Redesigning a nanobody against a CMP/dCMP-type deaminase domain

The target was a CMP/dCMP-type deaminase domain-containing protein, and the binder was a nanobody.

Target sequence: MSRLDWKQYALMIAKVASARSEDPYQQVGACVLRKDHSVACVGYNGAPPGVEIDWSNRDERRARVIHAEANAFRYLRPQEGYLLAATLLPCRSCIQLAASYGIDKIVYADEYEKDDMAHKLCAEFGIELVKITPG

Starting nanobody: QVQLQESGGGLVEAGGSLRLSCLGSGLISSLNWNGWFRQAPGKEREFVASITSEDGITNYADSVKGRFTISRDNAKNTVYLQMSSLKPEDTAVYYCAGQYPRRPPVWGQGTQVTVSS

Here is the predicted structure of the unmutated complex.
Amino acid sequence: MSRLDWKQYALMIAKVASARSEDPYQQVGACVLRKDHSVACVGYNGAPPGVEIDWSNRDERRARVIHAEANAFRYLRPQEGYLLAATLLPCRSCIQLAASYGIDKIVYADEYEKDDMAHKLCAEFGIELVKITPG
Amino acid sequence: QVQLQESGGGLVEAGGSLRLSCLGSGLISSLNWNGWFRQAPGKEREFVASITSEDGITNYADSVKGRFTISRDNAKNTVYLQMSSLKPEDTAVYYCAGQYPRRPPVWGQGTQVTVSS
């Protein structure tokens, strides 16, 4: 077994985090590494603590489910994070949050919908965005 | 600050090939990533391809996957975009780009690629 590089490492941790998601349609995970490659935080998509939702109702999910990245960022100090790994391409709002926290790099494994704007926004915000095939 | 200069654009028949070059005035390896974007008349600038400096990971827009290849030659301080199987839809101004961490992108001036049917 080959030693994982740091991007693959963070993505594997994000994948593990996604396994805690209660969302029956999309289990998303996120992991943030610091510049020294220690793990700063992890998160998965879900309703806020103590909130019950009807998962079969799309409007309820869209209004109440917090993205994995946003959930992870609750534990992050500004400028503390370096690399954000996400199992799914972050939405535009999460890219904005990553920029505001000072994230330098975003890696992701998959896409729910194609969003060519993600590369443009990351370039504008000074964030390297790269899709990685899980090894 | 690195300055980027594109070359290799021109008129090419559909199905043809073209290689774009992007020469840096300073070390392009000092940029976090290098890449290509394009802009057709009346459209927004769109991502085409990128290559990371640290580990050489490449990414491509779906519209060019399998037809375009990005590469970097650090000894020549140049980023290339090899374009094959060109279509009229690929007609655009192509911009070389790169970025220092947490700074705005560095852009080249653009080179016109026109694909005739």

The site centred on a target helix carrying His119, Lys120 and Ala123, a turn at Gly126, and a strand running from Glu128 to Ile132. Charged target residues, including Lys7, Asp104 and Lys105, lay around it. The nanobody met this surface with its framework and its three variable loops, CDR1 to CDR3.

Numbering is sequential along each chain, and residues belong to the nanobody unless marked as the target's. Each round made replacements in the template, the best design up to that point. All structures and outcomes here were computed, and none was measured in a laboratory.

Round 1 changed Arg102 to Tyr and Arg103 to Lys in CDR3, and the variant underperformed the starting design in silico by a wide margin. Arg102 had formed a salt bridge with target Asp104 and hydrogen bonds with target Gln79, Gly102 and Gly126, while Arg103 only grazed the surface. The variant could not be placed reliably. Losing the charge at 102 was a plausible cause, though the replacements were not separated.

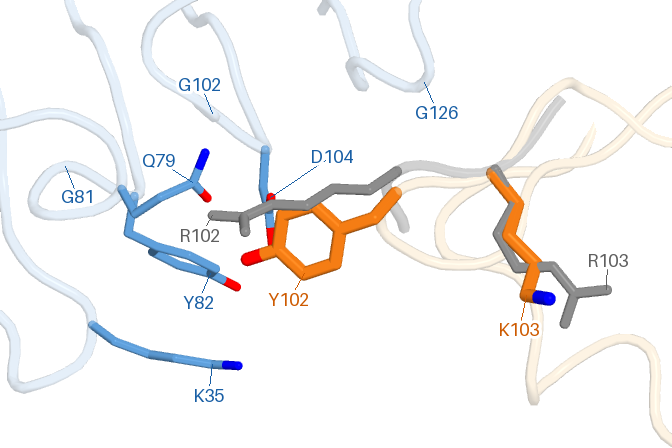
Arg102 to Tyr and Arg103 to Lys, overlaid on the earlier pose, with old side chains gray, new ones orange and target residues, including Gln79 and Asp104, blue. Dashes in these pictures mark polar contacts in a single prediction; the text counts only contacts that most of the models share.

Round 2 changed Gln99 to Ile in CDR3 and far outperformed the template in silico. Glutamine had hydrogen-bonded to the backbone of target Ala123 and rested against target Gly126. Isoleucine gave up that bond and packed against target Gly126 and Ile127. Framework Phe37 also settled onto target His119, Lys120 and Ala123, while Trp33 left that alanine. A branched, nonpolar side chain probably suited the turn and let the framework sit closer to the helix. This design became the template.

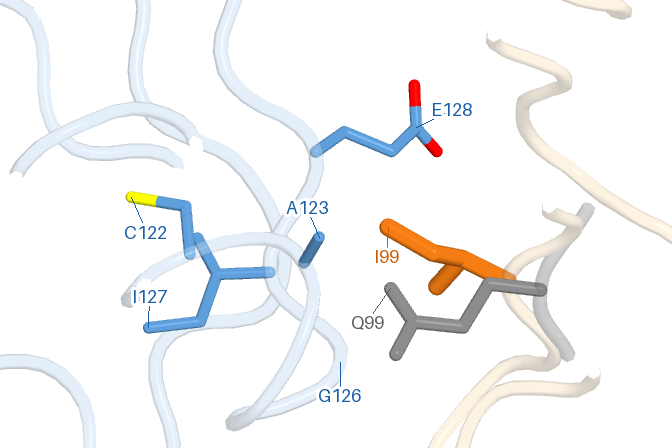
Gln99 to Ile, beside target Ala123, Gly126 and Ile127.

Round 3 combined Trp33 to Val in CDR1 with Asn59 to Leu in CDR2. The pair heavily underperformed in silico and gave no dependable pose. Trp33 had lain against target Glu128, and Asn59 against target Val130 and Lys131, with a hydrogen bond to the lysine's backbone. Valine's shorter reach or leucine's lack of a polar group could have been responsible.

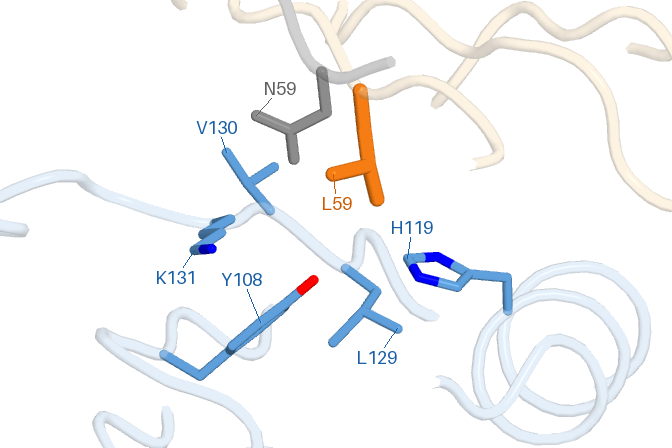
Asn59 to Leu, with target Leu129, Val130 and Lys131.

In round 4, Ser53 to Asn in CDR2 performed about level with the template in silico. Neither residue made lasting contact with the target, which probably explained the indifference. Trp33 gained contacts with target Ala123 and Ile127, and Thr52 lost its packing against target Val130. The replacement was not kept.

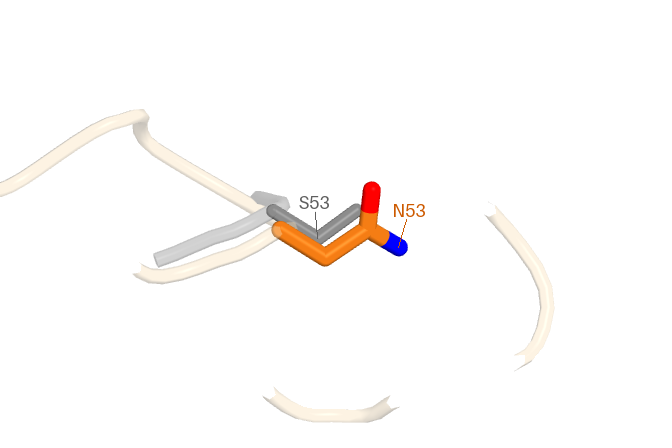
Ser53 to Asn, with no target residue near enough to show.

Round 5 changed Asp55 to Ser in CDR2, which greatly underperformed in silico. Aspartate had formed a salt bridge with target Lys7, whereas the small, neutral serine hardly reached it. Phe37 also lost its packing against target His119, as did Asn59 against target Lys131. The charge pair appeared to anchor this loop.

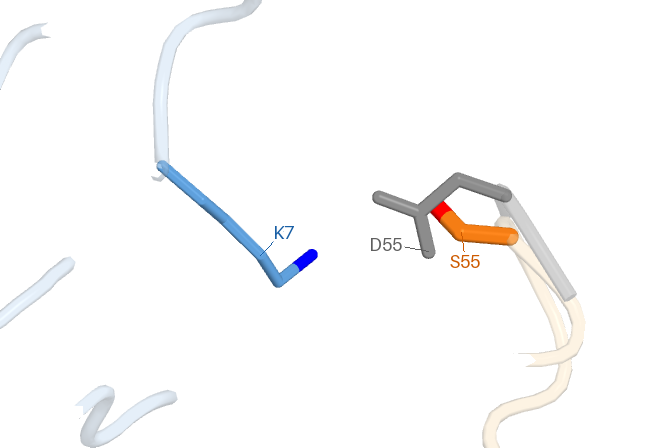
Asp55 to Ser, opposite target Lys7.

Round 6 paired Trp33 to Arg with Ile57 to Asp in CDR2, and underperformed severely in silico. In the template, Trp33 met target Glu128 and Ile57 covered target Val130 and Ile132. Arginine might in principle pair with the glutamate, but no reliable pose emerged to support that. Putting charges in place of these hydrophobic side chains may have disrupted packing along the strand.

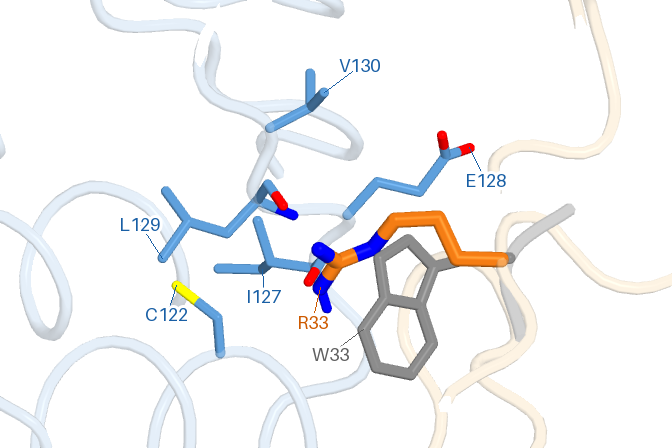
Trp33 to Arg, overlaid on the earlier pose near target Ile127, Glu128 and Leu129.

Round 7 tried Asp55 to Trp together with Pro105 to Ile in CDR3. In silico, the variant underperformed by a large margin, and its position on the target was uncertain. It lacked both the acid that had paired with target Lys7 and the proline ring that had rested on target Ala123 and Glu124. Either loss could have contributed.

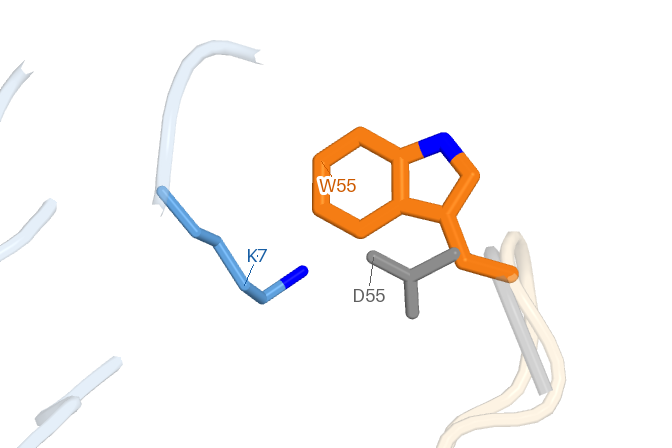
Asp55 to Trp, overlaid on the earlier pose beside target Lys7.

Round 8 made two CDR2 replacements, Ser50 to Met and Ile57 to Asp, and strongly underperformed in silico. Serine had only brushed target Leu129, while methionine packed against target Val130. Asp57 formed a salt bridge with target Lys7 but abandoned isoleucine's packing against target Val130 and Ile132, and Thr52 and Asn59 also came off that valine. The new contacts apparently could not make up for the old ones.

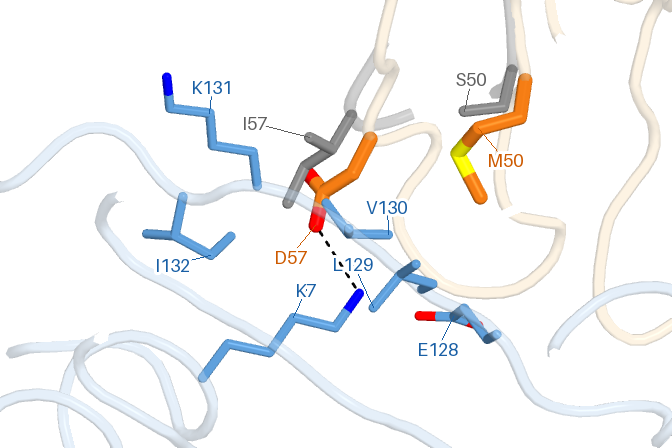
Ser50 to Met and Ile57 to Asp, with target Lys7, Val130 and Ile132.

In round 9, Ser50 to Asp underperformed the template in silico by a long way. Like serine, aspartate made only glancing contact, now with target His119 as well as Leu129. However, Asn59 lost its packing against target Val130 and its hydrogen bond to the backbone of target Lys131. A charge without a firm partner may have unsettled this part of the interface.

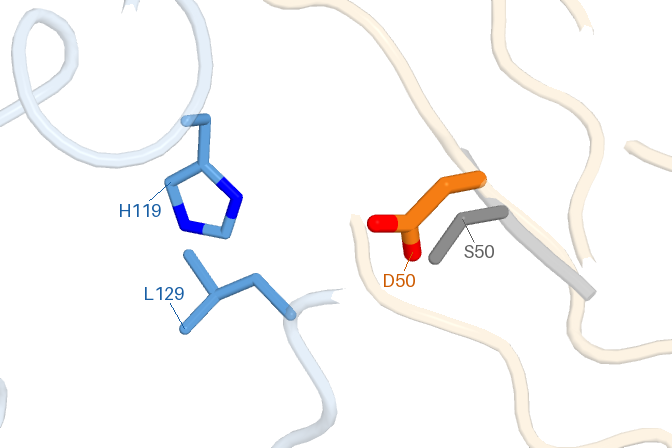
Ser50 to Asp, near target His119 and Leu129.

Round 10 changed Trp33 to Asn, and the variant underperformed in silico. Asparagine still packed against target Glu128, as tryptophan had, and Ile99 even gained contact with target Ala123. The contacts therefore did not explain the decline, although the ring's broader surface may have mattered.

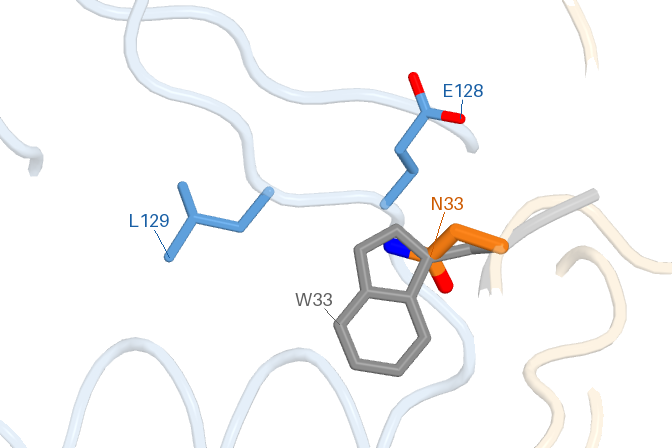
Trp33 to Asn, beside target Glu128 and Leu129.

Round 11 tested Asp55 to Gln, which underperformed in silico. The salt bridge with target Lys7 gave way to hydrogen bonds with target Asp5 and Lys7. The setback was smaller than with serine, suggesting that a neutral side chain long enough to hydrogen-bond recovered part of what the charge had provided.

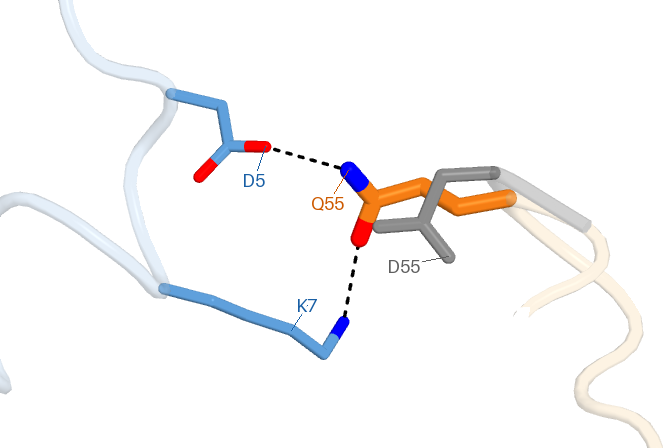
Asp55 to Gln, with target Asp5 and Lys7.

Round 12 made the Ile57 to Asp replacement alone. It heavily underperformed in silico and left no trustworthy pose. Isoleucine's partners, target Val130 and Ile132, are nonpolar and probably offered nothing to offset stripping water from a carboxylate. This replacement was thus enough to cause a decline like those in rounds 6 and 8, leaving the effects of Arg33 and Met50 unresolved.

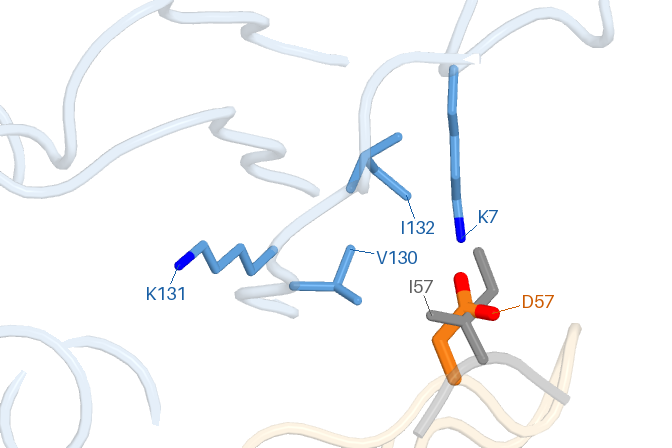
Ile57 to Asp, among target Lys7, Val130, Lys131 and Ile132.

Round 13 changed Arg102 to Ala and Pro105 to Leu, and the pair greatly underperformed in silico. Alanine kept neither arginine's hydrogen bond to target Gln79 nor its salt bridge with target Asp104. Leucine retained proline's contact with target Ala123 but not with target Glu124. Arg103 took over the salt bridge, which suggested that simply supplying a positive partner for that aspartate was insufficient.

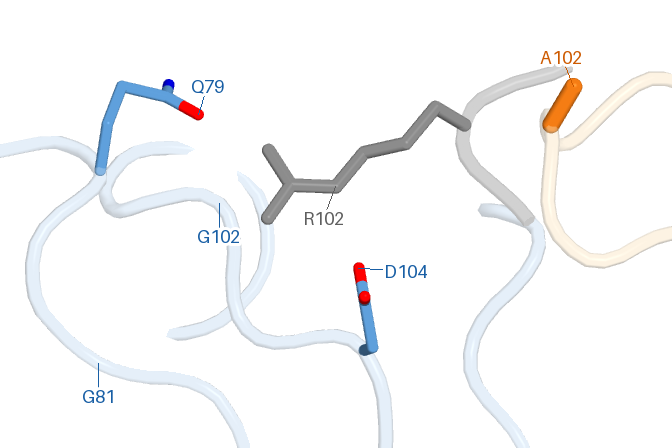
Arg102 to Ala, near target Gln79, Gly102 and Asp104.

Round 14 combined Ile99 to Gly with Tyr100 to Arg in CDR3 and underperformed sharply in silico. Isoleucine's packing against target Gly126 and Ile127 shrank to a faint touch on the former, and position 100 stayed peripheral with either residue. Arg102 also lost its hydrogen bond to target Gln79. Glycine may have left a gap and loosened the loop, though Arg100 could have shared the blame.

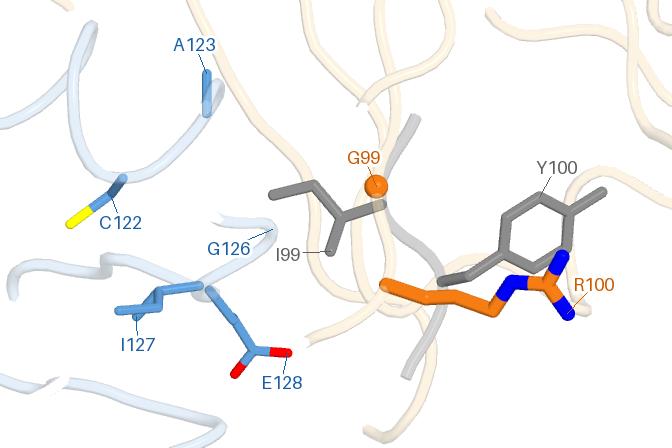
Ile99 to Gly and Tyr100 to Arg, with target Ala123, Gly126 and Ile127.

Round 15 changed Leu31 to Phe and Asn32 to Ser in CDR1, and the pair outperformed the template in silico. Before and after, position 31 had no stable contact and position 32 only skimmed target Glu128, so their own contacts did not explain the gain. Elsewhere, the Phe47 backbone gained a hydrogen bond to target Asp116, Ile99 reached target Ala123, and Pro101 packed against target Asp104. One or both replacements may have adjusted how the nanobody sat, and both were kept.

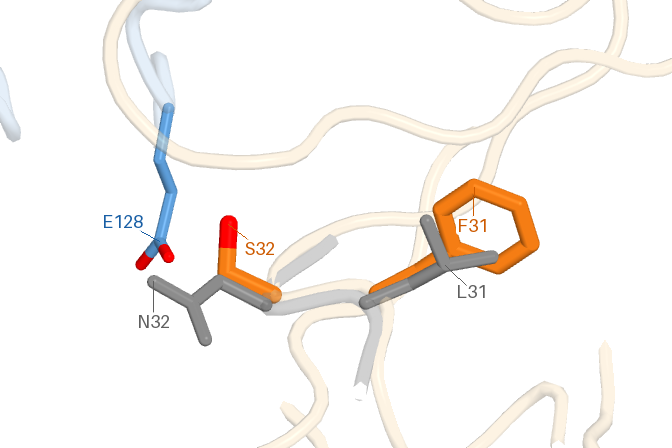
Leu31 to Phe and Asn32 to Ser, near target Glu128.

The best design overall carried Leu31 to Phe, Asn32 to Ser and Gln99 to Ile. It far outperformed the starting nanobody in silico, and its interface was predicted with confidence.

Final nanobody: QVQLQESGGGLVEAGGSLRLSCLGSGLISSFSWNGWFRQAPGKEREFVASITSEDGITNYADSVKGRFTISRDNAKNTVYLQMSSLKPEDTAVYYCAGIYPRRPPVWGQGTQVTVSS

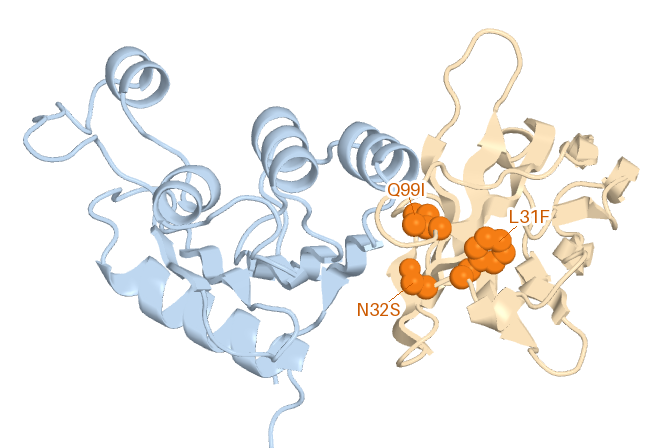
The final complex, with the target pale blue, the nanobody pale orange and the side chains changed from the start as orange spheres.

For this target, the predictions favored a nonpolar centre: Ile99 at the target's turn, Ile57 over target Val130 and Ile132, and Phe37, Phe47 and Pro105 along the helix. Bulky Trp33 and hydrogen-bonding Asn59 lined the strand, and the Phe31 and Ser32 pair seemed to help indirectly. Complementary charges ringed this centre, notably Asp55 facing target Lys7 and Arg102 facing target Asp104, although Arg102 was never replaced alone. Glu44, Glu54 and Asp62 paired with target Lys120, Lys105 and Lys114, respectively, but were never varied. The predictions disfavored aspartate at 50 or 57, a neutral residue at 55, and asparagine in place of the ring at 33. They leaned toward close hydrophobic packing in the middle of the site, with the surrounding salt bridges left intact.